Redesigning a nanobody against a putative PemK

The surface covered by this nanobody, on a putative PemK from Actinomycetes, combined arginine-rich loops, a patch of nonpolar and aromatic side chains on strands, and a loop bearing a glutamate.

Target sequence: MIRGAVYRVDLGEARRGHEQRSRRYGLVLSPTDMAWSVATIVPTSTRAQPAVFRPEIELGGVPTRFLVDQLRSIDVRFLHGEPAYFLHREEFEEVEVAVSRYLGL

Starting nanobody: QVQLVESGGGLVQAGGSLRLSCAASGYDSRFYENGWYRQAPGKERELVAGISSSGGYTYYADSVKGRFTISRDNAKNTVYLQMNSLKPEDTAVYYCAADRLFSEDEFYWGQGTQVTVSS

Backbone model:
């Protein structure tokens, strides 16, 4: 798993209609080589309500909120496929600042 | 408007092959994953195969692994499903799908093409 990359992620949510795959994504924050089985992610959502701790960044033309308040660690087996997007440096810094502020660091 | 049009379905004997095509329009292929789903009468629609926007990652239902191959040609905006060693159990309507990256709501279906495998 690559720090700063956005992956499709299975968060265990109910699927809509005939969906067979999760339609959720997560930004990996954990170091690329820190743990072989666990990654720490910031989930994203196109449906979540706005908040100062939820930076909005356009991913592939889609305005997307990074849910810093839902930061979590997950088994890497729930991160699917190849990286879907790599945040640019300034985009990643915006999320990092939001995480730091949210956690009181 | 995103539009997906499947072709290549038909009647084939068990053990035979078919190649399905999905002509896609109205979207930039860089921002979509594509997939093939199928639905037999009285059953739920199920994922058969999927392919990432780049074509670098593919995934398959266990029931078709080793027999079916998904591919895409982004220059032609076309997605393919090569189906080999067909079985009567593969009989279904096959649907092409387009899945907008990052969006929780943007998912598109084609109209479907019938595949019938006789024993």
């Amino acid at each position: 798993m690559i720090r700063g990359a956005v992956y499709r992620v299975d968060l265990g949510e109910a699927r809509r209609g005939h969906e067979q795959r999760s339609r959720r994504y997560g930004l990996v924050l954990s170091p690329t080589d820190m743990a072989w089985s666990v990654a720490t992610i910031v989930p994203t959502s196109t449906r979540a309500q706005p908040a100062v701790f939820r930076p909005e960044i356009e991913l592939g033309g889609v305005p997307t909120r990074f849910l810093v308040d839902q930061l979590r660690s997950i088994d890497v087996r729930f991160l699917h496929g190849e990286p879907a997007y790599f945040l640019h440096r300034e985009e990643f810094e915006e999320v990092e600042v939001a995480v730091s502020r949210y956690l009181g660091l | 408007q995103v539009q997906l049009v499947e072709s290549g379905g038909g009647l084939v004997q068990a053990g035979g092959s078919l190649r399905l095509s999905c002509a896609a329009s109205g979207y930039d292929s860089r921002f979509y994953e594509n997939g093939w789903y199928r639905q037999a009468p009285g059953k739920e629609r199920e994922l058969v195969a999927g392919i990432s926007s780049s074509g670098g990652y593919t995934y398959y239902a266990d029931s078709v692994k080793g027999r079916f191959t998904i591919s895409r040609d982004n220059a032609k905006n076309t997605v393919y499903l090569q189906m080999n060693s067909l079985k009567p159990e593969d009989t279904a309507v096959y649907y092409c799908a387009a899945d907008r990256l990052f969006s929780e709501d943007e998912f598109y279906w084609g109209q479907g093409t019938q595949v019938t495998v006789s024993s």

Residues are numbered sequentially along each chain, without an antibody numbering scheme. All structures and outcomes here were predicted by computation, and none was tested experimentally.

Trial 1 applied E33Y+F102R+D105L to the starting design. Binder E33 had formed salt bridges with target R8 and R21, as had binder D105 with target R47, while binder F102 lay against the target's nonpolar patch of V6, Y25, L59, A84 and Y85. Predicted binding was far weaker, and the variant was dropped. It could not be placed reliably, but putting a charge into that patch while removing two acids was plausibly costly.

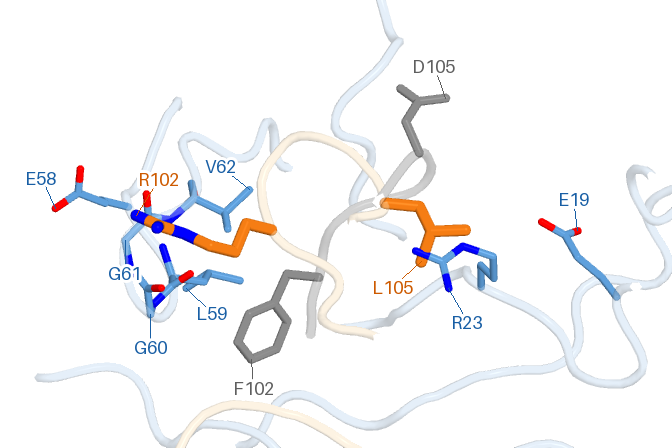
F102R and D105L near target R23, L59 and V62, with old side chains gray, new ones orange and target residues blue. Throughout, dashed lines are the polar contacts of just the one model drawn; only those that persist from model to model count as bonds in the text.

Trial 2 made E33D+Y57T+D99W, one mutation in each binding loop (CDR). Binder E33 had paired with target R8 and R21, binder Y57 had rested on target G81, and binder D99 had paired with target R8 and R23. The variant was predicted to bind more tightly and became the best design so far. D33 kept the bridge to target R8, T57 added a hydrogen bond to target E82, and W99 lay against target R23. Arginine can stack on an aromatic ring, which, along with the new hydrogen bond, may have outweighed the lost salt bridges.

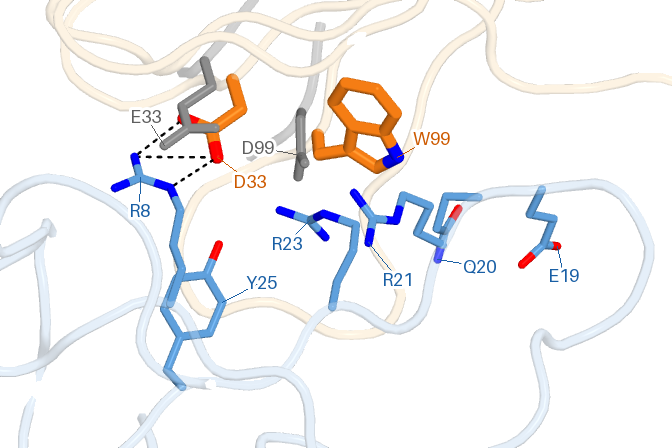
E33D and D99W with target R8, R21 and R23.

Trial 3 tried S54D+Y59I+F102L. In the binder, S54 had hydrogen-bonded to target E82, Y59 had grazed target R21, and F102 had covered the nonpolar patch. The set was expected to hurt badly and was discarded. No dependable structure emerged, though aspartate could have repelled target E82, and leucine offers less surface than phenylalanine.

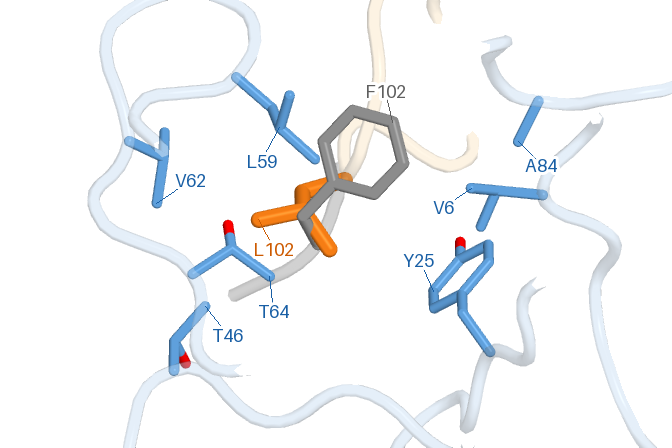
F102L among target V6, Y25, L59, V62 and A84.

Trial 4 introduced Y59F+R100N+S103T. Binder R100 had hydrogen-bonded to the backbone of target G60 and leaned on target V62, whereas binder Y59 and S103 made only glancing contacts. These mutations were predicted to impair binding greatly and were not kept. The binding geometry was uncertain, but asparagine may have been too short to replace arginine.

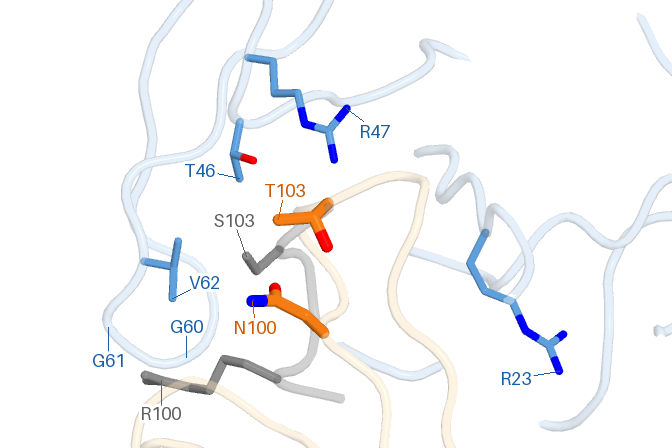
R100N and S103T beside target T46, G60 and V62.

Trial 5 combined S54Y+E104T+D105W. Binder S54 had bonded to target E82. In CDR3, E104 had formed a salt bridge with target R24 and hydrogen bonds with target S45, T46 and R47, and D105 had paired with target R16 and R47. The variant was predicted to bind much more weakly and was set aside. It had no trustworthy placement, and stripping two acids from such a positive region was a likely cause.

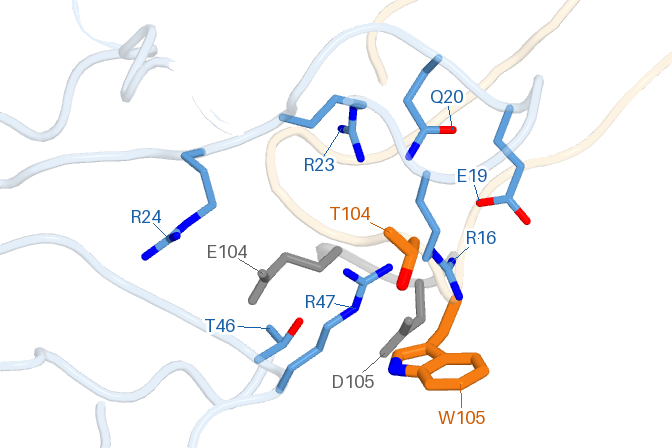
E104T and D105W near target R16, R24, T46 and R47.

Trial 6 altered CDR3 with W99Y+L101A+F107V. Binder W99 had lain against target R23, binder L101 had brushed target R8, Y25 and V62, and binder F107 had just reached target E19. Predicted binding was much weaker, so the trial 2 design stayed. Y99 still met target R23, A101 skimmed target Y25 and V62, and V107 made no lasting contact. These small differences did not explain the size of the drop.

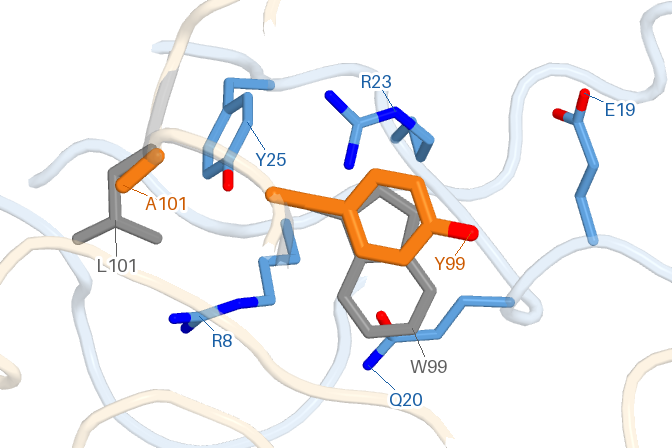
W99Y and L101A with target R8, R23 and Y25.

Trial 7 made D33T+S52P+S54G. Binder D33 had paired with target R8, and both CDR2 serines had hydrogen-bonded to target E82. The combination was expected to hurt severely and was dropped. No reliable complex was obtained. None of the replacements could reproduce those side-chain interactions, and proline and glycine may also have reshaped the loop.

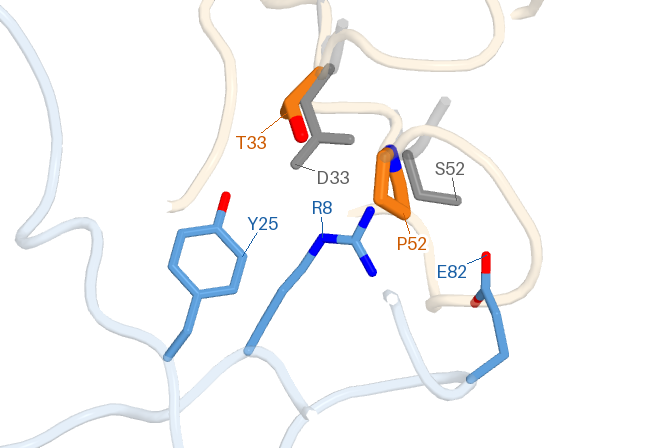
D33T and S52P near target R8, Y25 and E82.

Trial 8 tested F31W+G56T. F31, in CDR1, had rested on target G60, and G56, in CDR2, had scarcely reached target E82. The pair was predicted to improve binding and was carried forward. W31 spanned target G60 and Y85, and T56 hydrogen-bonded to target E82. Binder L101 also settled against target Y25, while framework L47 lost its packing against target R21. The larger ring and the added hydroxyl could each have contributed.

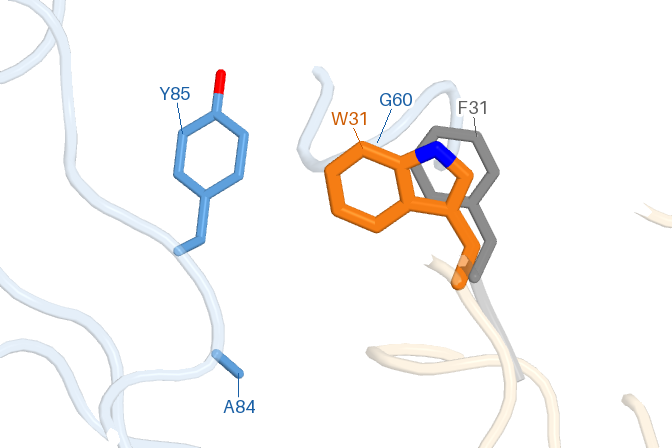
F31W beside target G60, A84 and Y85.

Trial 9 brought in T57I+W99E+S103V. Binder T57 had touched target G81 and bonded to target E82, binder W99 had covered target R23, and binder S103 had grazed target T46. Predicted binding was far weaker, leaving the trial 8 design in place. E99 gained a salt bridge to target R23 and V103 met target V62, but I57 lost the hydrogen bond, and binder R100 and F102 no longer pressed against that valine. The new charge pair apparently could not offset the losses.

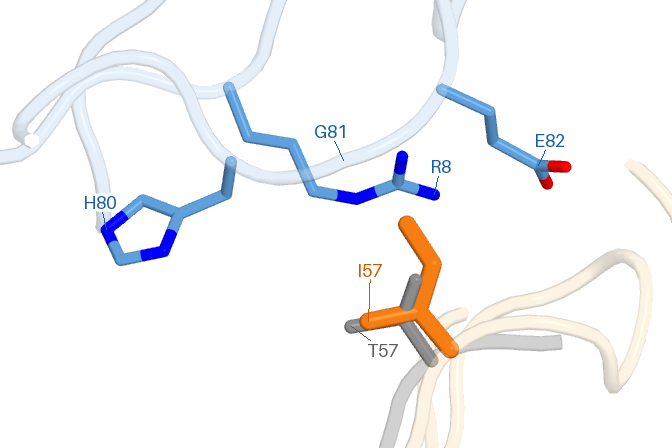
T57I with target R8, H80, G81 and E82.

Trial 10 tried S54H+T56S+L101F. Binder S54 and T56 had both bonded to target E82, and binder L101 had sat against target Y25. The variant was predicted to bind far more weakly and was discarded. Its position on the target was unresolved, so crowding by the bulkier histidine or phenylalanine was only a possibility.

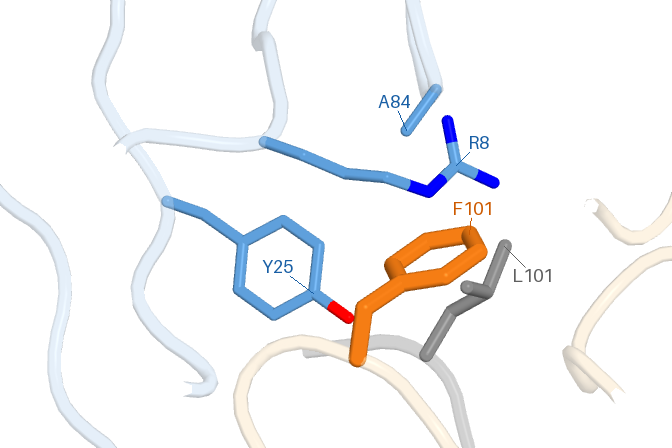
L101F near target R8, Y25 and A84.

Trial 11 introduced N34D+S52T+F107T. Binder S52 had hydrogen-bonded to target E82, while binder N34 and F107 had no persistent contact. These mutations were expected to help, and the variant became the best design so far. T52 kept the hydrogen bond and nestled against target R8 and E82, while D34 still had no steady partner. T107 bonded to target R23, as did the backbones of binder R100 and S103, although binder D33 lost a salt bridge to that arginine. Binder W99 also reached target R21. Threonine's mix of hydroxyl and methyl may have suited these polar sites.

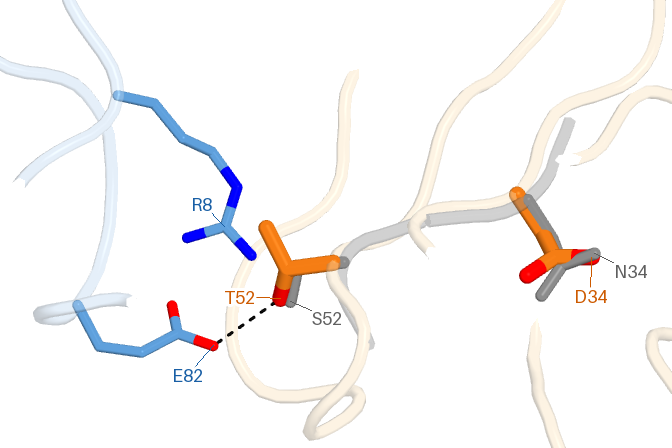
S52T and N34D with target R8 and E82.

Trial 12 paired T52E+F102W. Binder T52 had contacted target R8 and E82, and binder F102 had fitted among target V6, Y25, L59, V62, A84 and Y85. The pair was predicted to impair binding sharply and was not kept. No clear binding arrangement emerged. Glutamate may have repelled target E82, or tryptophan may have been too large for the patch.

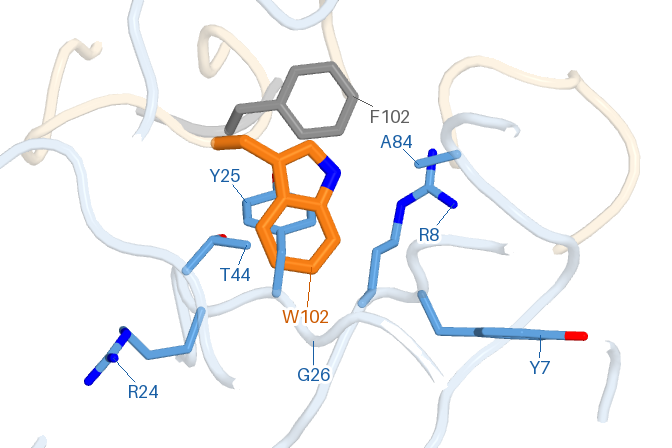
F102W near target R8, Y25, T44 and A84.

Trial 13 made W99D+R100Y. Binder W99 had lain against target R21 and R23, and binder R100 had engaged target R23, G60 and V62. Predicted binding was much weaker, and both mutations were dropped. D99 formed a salt bridge with target R23 but did not reach target R21. Y100 kept the contacts with target G60 and V62 but lost its backbone bond to target R23, and binder E104 lost some contacts too. As in trial 9, an acid seemed a poor substitute for tryptophan's broad face.

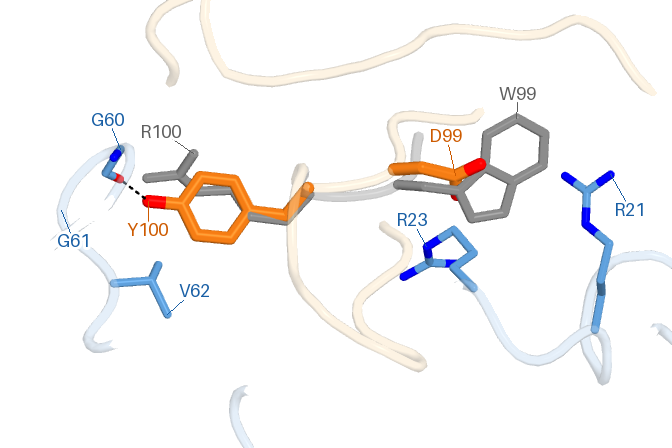
R100Y and W99D beside target R21, R23, G60 and V62.

Trial 14 tested R100D+D105G. Binder R100 had bonded to target R23 and G60 and leaned on target V62, and binder D105 had paired with target R47. The change was expected to hurt greatly, so the trial 11 design remained. The variant could not be positioned with confidence. Shorter reach at position 100, a missing salt bridge and a more flexible CDR3 were all possible causes.

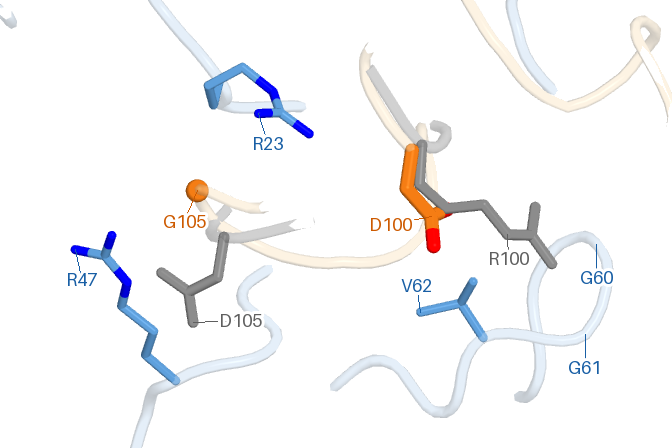
R100D and D105G near target R23, R47, G60 and V62.

Trial 15 changed CDR2 with T52I+T57K+Y59M. Both binder threonines had hydrogen-bonded to target E82, while binder Y59 had no stable contact. The variant was predicted to bind much more weakly and was set aside. I52 touched target R8 and K57 touched target H80, but neither bonded to the glutamate, and CDR3 lost contacts with target R21 and R23. The missing hydroxyls probably mattered, and a nearby positive charge did not appear to replace them.

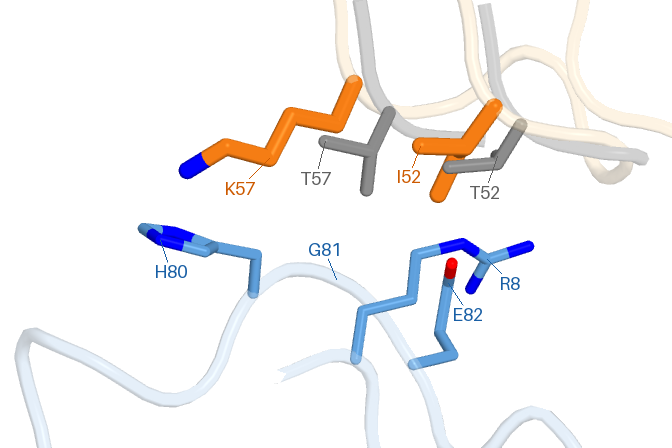
T52I and T57K with target R8, H80, G81 and E82.

Trial 16 combined T52S+T56G+F102P. Binder T52 had contacted target R8 and E82, and binder T56 had rested on the latter. Binder F102 had covered the nonpolar patch and bonded through its backbone to target Y25. The set was predicted to impair binding heavily and was discarded. Without a credible structure the reason was uncertain, but proline lacks both the aromatic ring and a backbone NH, and the other mutations undid earlier changes.

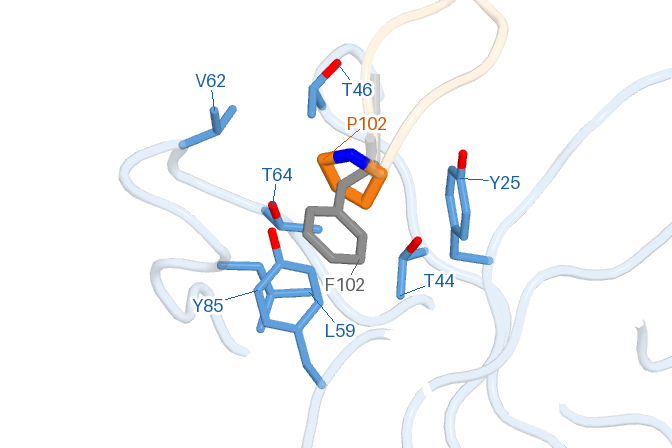
F102P among target Y25, L59, V62 and Y85.

Trial 17 tried E104D+E106P. Binder E104 had paired with target R24 and bonded to target S45, T46 and R47, and the backbone of binder E106 had bonded to target R23. Predicted binding was far weaker, and neither mutation was kept. D104 retained much of the network but paired with target R47 instead of R24. P106 lost the backbone bond, and binder W99, R100 and L101 also lost contacts. The shorter acid, the rigid proline or both may have shifted CDR3.

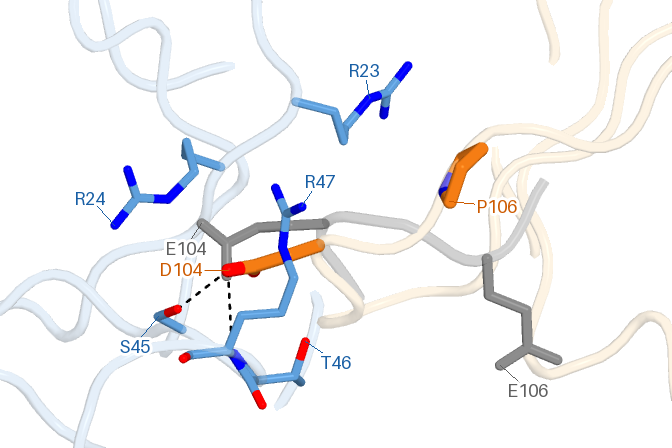
E104D and E106P beside target R23, R24, S45, T46 and R47.

The best design overall came from trial 11. It carried F31W+E33D+N34D+S52T+G56T+Y57T+D99W+F107T and was predicted to bind far more tightly than the starting nanobody, with a confidently modelled interface.

Final sequence: QVQLVESGGGLVQAGGSLRLSCAASGYDSRWYDDGWYRQAPGKERELVAGITSSGTTTYYADSVKGRFTISRDNAKNTVYLQMNSLKPEDTAVYYCAAWRLFSEDETYWGQGTQVTVSS

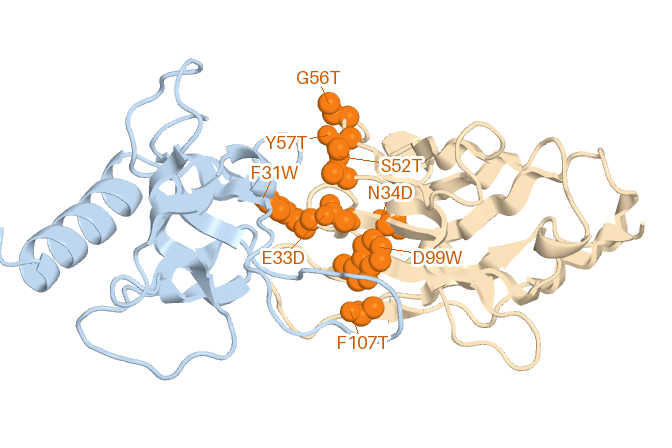
The whole final complex, with the target pale blue, the binder pale orange and side chains that differ from the start as orange spheres.

The predictions favored a CDR3 that matched both the nonpolar and the positive parts of this target. That meant phenylalanine at binder position 102 on the patch around target Y25, leucine at 101 beside it, and arginine at 100 reaching target G60 and V62. It also meant glutamate at 104 and aspartate at 105 facing target R24 and R47, tryptophan at 99 against target R21 and R23, and threonine at 107 bonding to the latter. In CDR2 they favored small hydroxyl-bearing residues at 52, 54, 56 and 57 around target E82, and in CDR1 a large ring at 31 near target Y85 and an acid at 33 for target R8.

The predictions disfavored variants that replaced binder F102, R100, E104 or D105, put charged or bulky residues around target E82, traded binder W99 for an acid, or placed proline in the contacting loops. Because every trial changed several residues together, each of these preferences was an inference from combinations, and no single mutation's effect was isolated.